The target is a bacterial dihydrofolate reductase, the enzyme that reduces dihydrofolate to tetrahydrofolate.

Target sequence: MTLSLIVAVSKNGFIGKDGSLPWQISEDLKRFRKITSNSVVIMGKNTFLSIGKPLPNRENIVVSTTLKSADGCKVDRSLEEAINSSKENFPNKDIFLIGGYAIYKNGEIFADTLYLTKVDIEVEGDVRLPDFDWESWKEMEREDFFDEGSGINCALIKYAKSP

Starting binder sequence: QETVEQLFRRYLNRFLALAGGNGQYYIVDELERLREEVAGLSPEEQERAYEEAYERFRRELERQ

Here is the predicted structure of the unmutated complex.
């Protein structure tokens, strides 16, 4: 069981615009699906609203103090509560923090793995990737790929946290 | 003649246009699942499956 961050970021440091991705890169989302299938996914309220529906074949948890319920999802009041309940209820499943900003920022300290897609374009955005403690992350694997639909080059990098 | 990848991309673009660019995670997840489900069927059968999924999605959006 691992606890991972998974996030895509533009060349100029953005992860979002107007509540959604500032690009359409289906090859990245195909990889996201493969990596997170049969796992627990934890997200903030705004990310849940952007996705629109629970992701199939995953345990969906929304962290919010303002939502009472979310169809097909479990709602926990804090990130730590969501992590602890996931470990208790799904001890054999990996856990992925899938956004947004606050989930990534507050989640870094709990994570042992980071999946980062570097999107080789500059975009207009309104949400940046948090300033992670990059000295604590060691690159373990790298896959360069091309998304024919958008014409954009990407790199998917897996980092492990140094002890 | 349209390839399997071109058919997938054509429907991906139709879904995203219908949703105004929202829900990319769900849309790609659903279409990748469907592509796996229809693998090996004739191109006409695959397109019918995509069209049925598109109409279901459209009806769901109209209810929202």
């Amino acid at each position: 069981m691992t606890l991972s961050l998974i996030v895509a970021v533009s060349k100029n440091g953005f992860i979002g615009k107007d509540g959604s991705l500032p690009w359409q890169i289906s090859e990245d989302l195909k990889r996201f699906r493969k990596i997170t299938s049969n796992s627990v996914v934890i997200m903030g309220k705004n990310t849940f609203l952007s996705i629109g529906k629970p992701l199939p074949n995953r345990e969906n948890i929304v962290v919010s103090t303002t939502l009472k319920s979310a169809d097909g999802c479990k709602v926990d009041r804090s990130l730590e509560e969501a992590i602890n309940s996931s470990k208790e209820n799904f001890p054999n499943k990996d856990i992925f923090l899938i956004g947004g900003y606050a989930i990534y920022k507050n989640g870094e300290i709990f994570a042992d793995t980071l999946y980062l897609t570097k999107v080789d374009i500059e975009v207009e955005g309104d949400v940046r990737l948090p300033d992670f403690d990059w000295e604590s992350w060691k690159e373990m694997e790298r896959e360069d790929f091309f998304d024919e639909g958008s014409g954009i080059n990407c790199a998917l990098i897996k980092y492990a946290k140094s002890p | 003649q349209e390839t399997v990848e071109q058919l997938f991309r054509r429907y991906l673009n139709r879904f995203l246009a219908l949703a105004g660019g929202n829900g990319q995670y769900y849309i790609v997840d659903e279409l990748e699942r469907l592509r796996e489900e229809v693998a090996g069927l004739s191109p006409e059968e695959q397109e019918r499956a995509y069209e049925e999924a598109y109409e279901r999605f459209r009806r769901e959006l109209e209810r929202q």

The site takes in the target's loop from G19 to I25, the helix carrying S26, L29, K30, F32, R33 and K34, the stretch from S50 to R58, and a loop at E148 to S150. It mixes hydrophobic side chains with many basic ones. The binder is a minibinder of three helices, and each round of edits starts from the best design so far. All structures and outcomes here come from computation, not from experiment.

## Design 1: R9D

The R9D variant is predicted to be a worse binder than the starting design. In the binder's first helix, R9 rests against the target's E148 and G149 and forms a salt bridge with E148. Aspartate is shorter and opposite in charge. It pairs with the target's K30 instead, but also sits near the acidic E27, apparently a poor exchange. R9 stays.

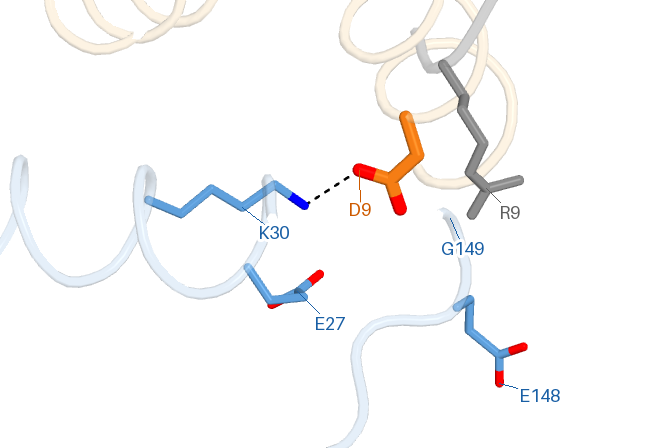
R9D with the target's E27, K30, E148 and G149; in close-ups the old side chain is gray, the new one orange and target residues blue. Throughout, dashed lines are the polar contacts of just the one model drawn; a bond that most other predictions lack is treated as absent in the text.

## Design 2: L12F

With L12F, the predicted interface is better than that of the starting design. The leucine, also in the first helix, only grazes the target's S26, whereas phenylalanine lies against both Q24 and S26. The broad ring probably fills space that leucine leaves open. The binder's E5, F8 and V28 also gain contact with the target's K30. L12F is carried forward.

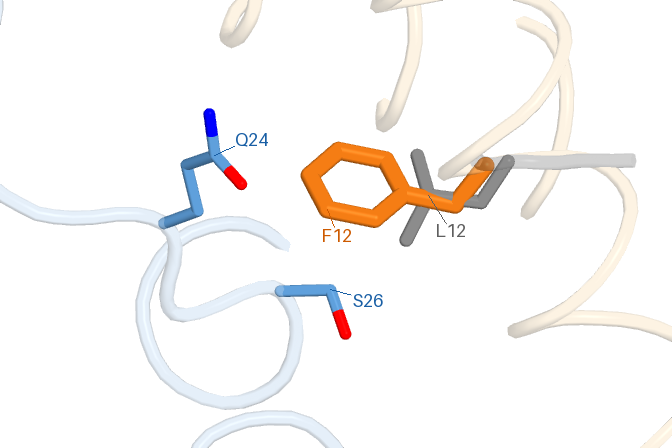
L12F beside the target's Q24 and S26.

## Design 3: R9L, L16I, R35H

Predicted binding after R9L, L16I and R35H is weaker. L9 touches the target's G149 but cannot form the salt bridge with E148. I16 meets the target's Q24 just as leucine does, and H35 removes a positive charge near the target's K30 while making no lasting contact. The lost bridge is a plausible cause, though the three edits cannot be separated. None is kept.

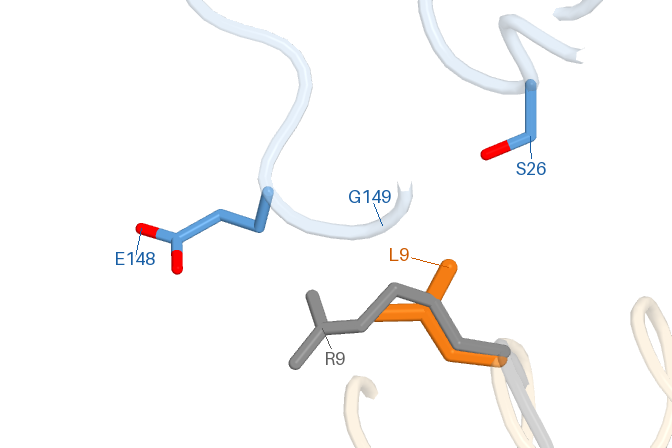
R9L with the target's S26, E148 and G149.

## Design 4: N13Y, G23Q

Together, N13Y and G23Q increase the binder's predicted affinity. N13 has no stable contact, while the longer tyrosine reaches the target's G149 and hydrogen-bonds to its backbone. In the binder's loop, G23 only brushes the target's S50 and I51. Q23 lies against I51 and G52 and makes a backbone-to-backbone hydrogen bond with S50. Either edit could explain the gain, and both are kept.

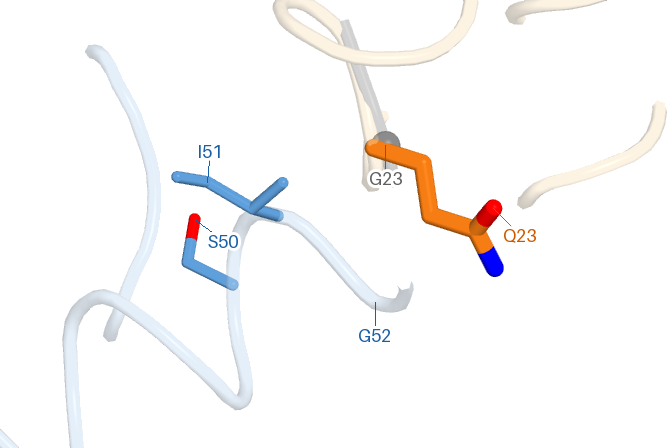
G23Q next to the target's S50, I51 and G52.

## Design 5: Q24I, D29L, E32L

The variant with Q24I, D29L and E32L is predicted to bind far worse than the best design so far, and cannot be placed reliably on the target. All three edits make the second helix more hydrophobic. Isoleucine cannot supply the hydrogen bond from the binder's Q24 to the target's W23 backbone. Leucines cannot replace D29's salt bridges with the target's R33 and R58, or E32's negative charge beside K30 and R33. This surface seems to need polar partners, and the edits are dropped.

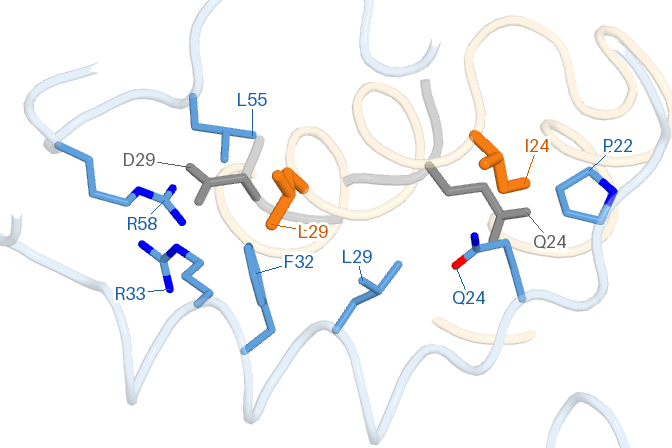
Q24I and D29L among target residues including Q24, L29, F32, R33 and R58.

## Design 6: E32D, R33A

With E32D and R33A, the modelled interface is about equal to that of the best design so far. D32 keeps the glutamate's contacts with the target's K30 and R33 and adds salt bridges to R33 and K34. The binder's own residue 33 hardly meets the target either way. Elsewhere, the binder's Q24 loses contact with the target's L21, which may offset the new bridges. Neither edit is adopted here.

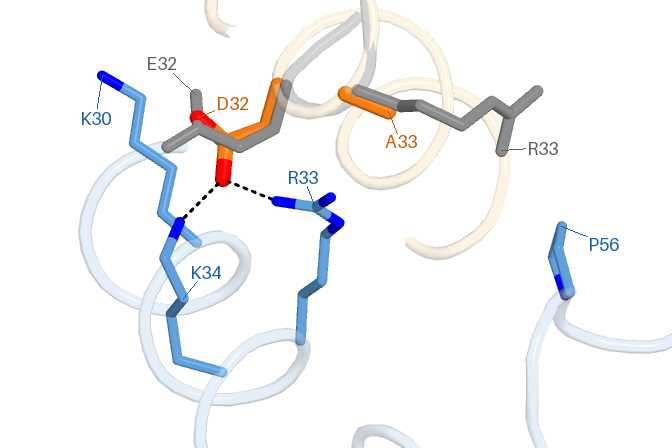
E32D and R33A with the target's K30, R33, K34 and P56.

## Design 7: Y25P, E32D, E55Q

Binding after Y25P, E32D and E55Q is predicted to be stronger. Y25 touches the target's hydrophobic L21, L29, F32 and I51, while proline retains only L29 and I51, so these contacts do not explain the gain. Proline often suits a helix's first turn, and may stiffen the start of the second helix. D32 adds a salt bridge with the target's R33, and residue 55, in the third helix, has no lasting contact before or after. All three edits are carried forward, with none singled out for credit.

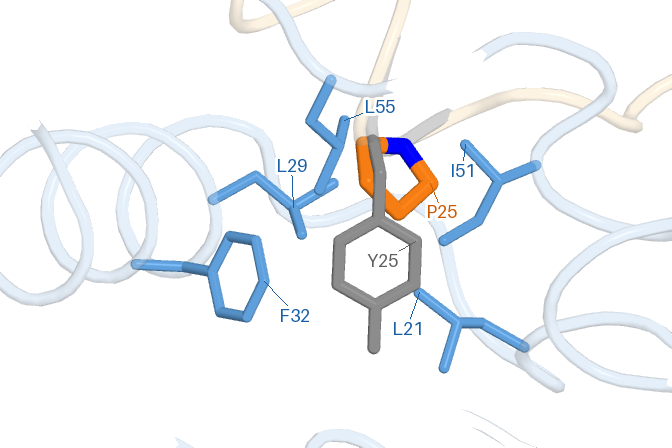
Y25P with the target's L21, L29, F32, I51 and L55.

## Design 8: R9D

In this new background, R9D greatly decreases predicted affinity. The aspartate hydrogen-bonds to the target's S26, but the salt bridge with E148 is gone. The binder's Q23 and Q24 also lose contact with the target's G52 and L21, respectively. As in design 1, a new polar contact does not appear to make up for arginine's pairing with E148, and R9 stays.

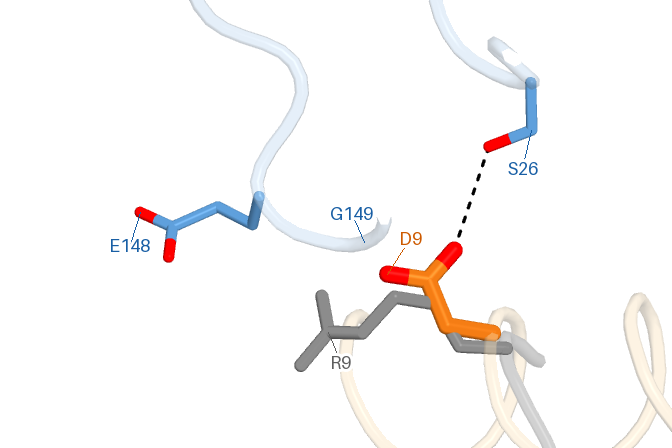
R9D near the target's S26, E148 and G149.

## Design 9: F8I, F12Y

The variant with F8I and F12Y is expected to be a far worse binder than the best design so far, and has no dependable modelled position. F8 normally lies against the target's K30, and F12 against Q24 and S26. Isoleucine gives up a flat ring, while tyrosine adds a hydroxyl that needs room and a partner. Either could disturb the fit, so both phenylalanines remain.

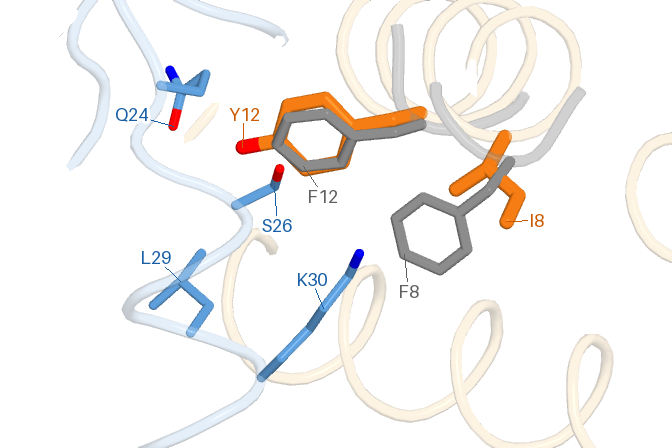
F12Y and F8I with the target's Q24, S26, L29 and K30.

## Design 10: E5D, L7V, R9D

For E5D, L7V and R9D, the predicted interface is far worse than that of the best design so far, and the binder's placement becomes uncertain. E5 and L7 hold no regular contact with the target, though aspartate and valine are poorer helix formers. R9D removes the partner of the target's E148 and, given design 8, could account for much of the loss. The edits are discarded.

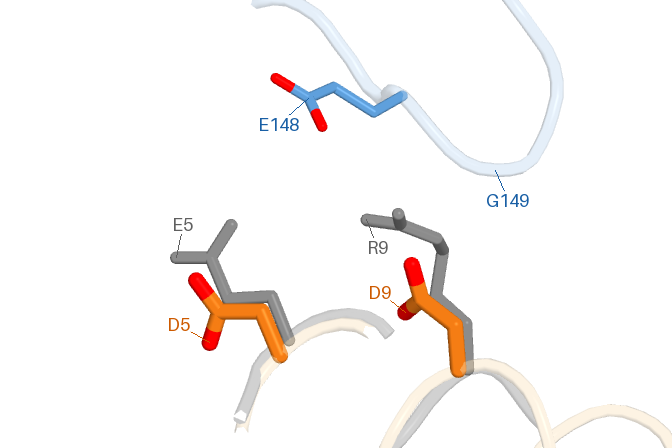
R9D and E5D, with the variant laid onto the earlier design's pose, beside the target's E148 and G149.

## Design 11: D32Y

Computed binding after D32Y is much weaker, and no trustworthy complex emerges. The binder's D32 sits against the target's K30 and R33, forming a salt bridge with R33. Tyrosine removes the charge and adds considerable bulk. Since glutamate also serves here, this single edit suggests that the position favors an acid over a large neutral ring. D32 is retained.

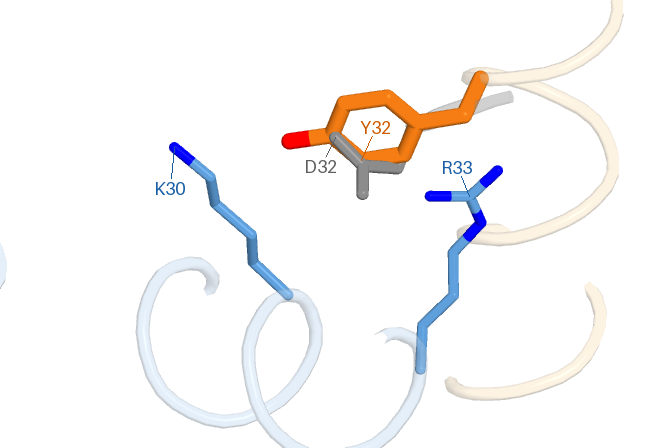
D32Y beside the target's K30 and R33.

## Design 12: R9D, R33A, E62A

Combined, R9D, R33A and E62A decrease predicted affinity. D9 again trades the salt bridge with the target's E148 for a hydrogen bond to S26. A33 gives up contact with the target's P56 but removes a positive charge near the target's R33. Residue 62 makes no consistent contact in either form. Relief of that repulsion might explain why the loss is smaller than with R9D alone, but this is not isolated. Nothing is carried forward.

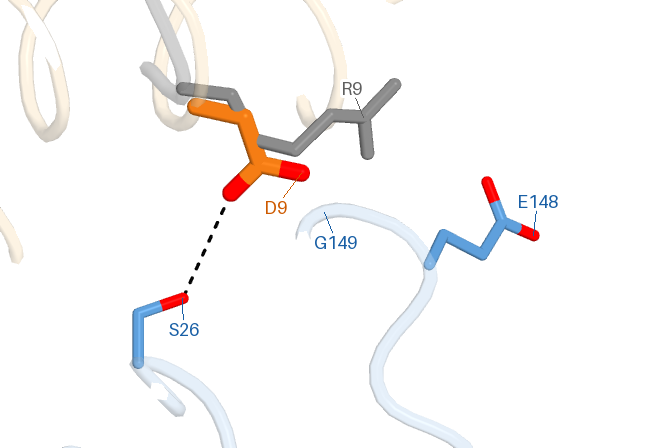
R9D with the target's S26, E148 and G149.

## Design 13: G21Y, Q23N, Q24Y

The variant with G21Y, Q23N and Q24Y is predicted to bind far worse than the best design so far, with no reliable docked arrangement. Before the edits, the binder's G21, Q23 and Q24 hydrogen-bond to the target's S20, S50 and W23, respectively. Two bulky tyrosines may crowd this region, losing glycine may strain the loop, and the shorter asparagine may not reach the target's I51 and G52. All three edits are dropped.

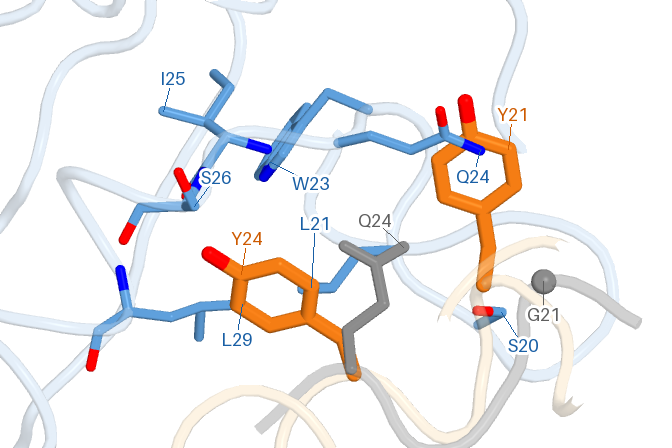
Q24Y and G21Y, with the variant laid onto the earlier design's pose, near target residues including S20, L21, W23 and Q24.

## Design 14: E5Q, F8Q, F12H

With E5Q, F8Q and F12H, the computed interface is far worse than that of the best design so far, and the binder's position is unresolved. E5 has no stable contact to lose, but the two phenylalanines cover the target's K30, Q24 and S26. Glutamine and histidine are more polar and probably pack less well there. This agrees with design 9, although both designs change positions 8 and 12 together. The edits are not kept.

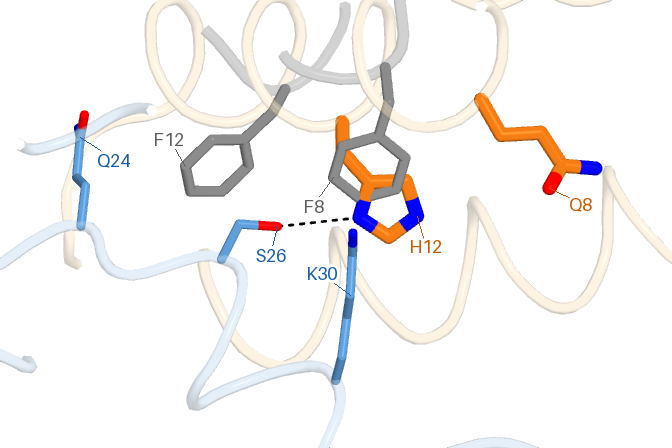
F12H and F8Q with the target's Q24, S26 and K30.

## Design 15: Y26D

Predicted binding after Y26D is far weaker, and the complex cannot be modelled with confidence. In the second helix, Y26 rests on the target's K53 and P56. An aromatic ring suits both the proline ring and the lysine's hydrocarbon stem. Aspartate could in principle pair with lysine, but the result suggests that covering this surface matters more. Y26 stays.

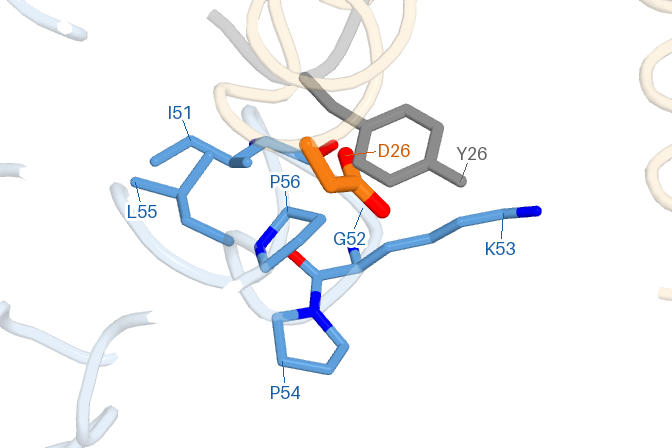
Y26D, with the variant laid onto the earlier design's pose, beside the target's I51 through P56.

## Design 16: N22R, V28L, D32G

Together, N22R, V28L and D32G sharply decrease predicted affinity, leaving no clear binding position. The binder's N22 only skims the target's G19, S20 and S50, while V28 nestles against S26, L29 and K30. Larger side chains may not fit these places. D32G also removes the salt bridge with the target's R33 and puts a flexible glycine in a helix. Any of these could contribute, and none is kept.

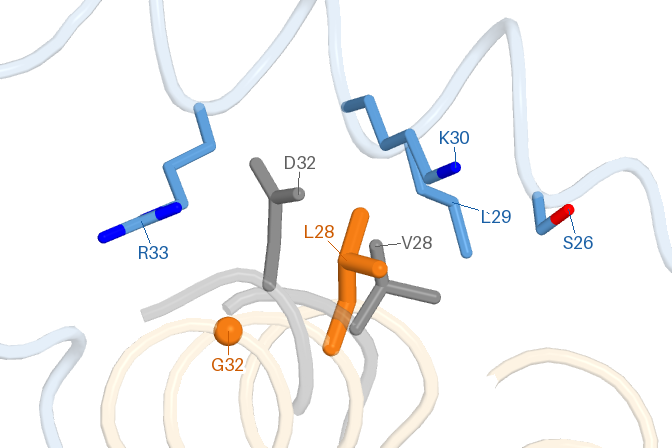
V28L and D32G with the target's S26, L29, K30 and R33.

## Design 17: E5Q

The E5Q variant is predicted to bind about as well as the best design so far. Neither side chain holds a lasting contact with the target, so the charge here seems to matter little. This points to the edits at positions 8 and 12 as the likelier cause of the loss in design 14. E5 is left in place.

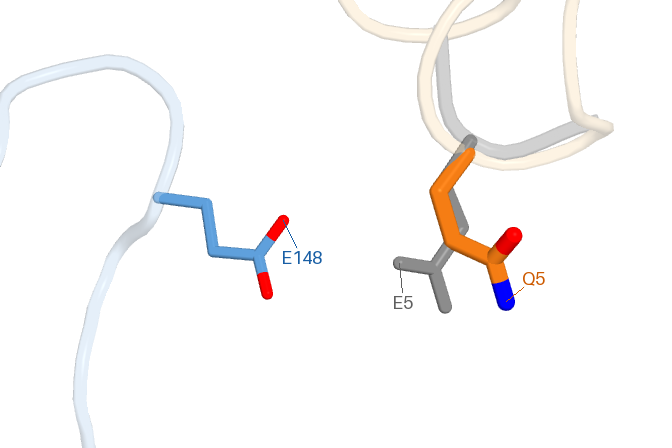
E5Q with the target's E148.

## What the target wants

The best design overall is design 7, which carries L12F, N13Y, G23Q, Y25P, E32D and E55Q. It is predicted to bind far better than the starting design, and its interface is modelled with confidence.

Final binder sequence: QETVEQLFRRYFYRFLALAGGNQQPYIVDELDRLREEVAGLSPEEQERAYEEAYQRFRRELERQ

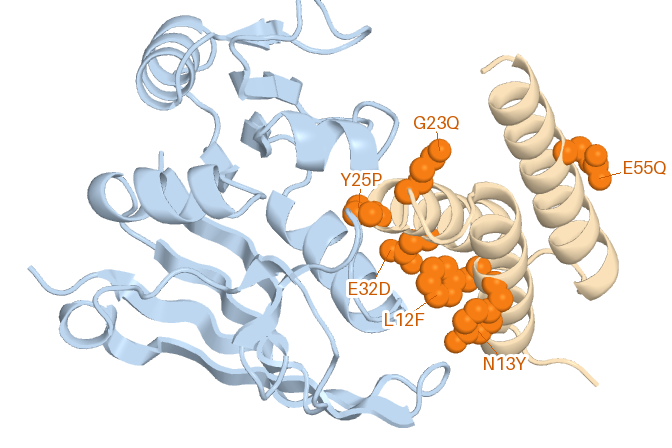
The whole final complex, with the target pale blue, the binder pale orange and the side chains that differ from the start as orange spheres.

On the binder's first helix, the predictions favor arginine at 9 opposite the target's E148, and phenylalanine at 12 against its Q24 and S26. F8 on the target's K30 and Y13 at its G149 backbone complete this face, though neither is tested alone. Around the loop, the favored design has a small G21 and glutamines at 23 and 24, with hydrogen bonds to the target's S20, S50 and W23.

On the second helix, the predictions favor an aromatic ring at 26 over the target's K53 and P56, and an acid at 32 facing its K30 and R33. The binder's D29, E36 and E60 pair with the target's R58, R33 and K53, respectively, while compact P25 and V28 meet its L29. Position 5 tolerates losing its charge.

The clearest things to avoid, by these predictions, are aspartate at 9 or 26 and tyrosine at 32. Grouped edits also caution against replacing both phenylalanines, crowding the loop, or swapping the second helix's polar contacts for hydrophobic ones.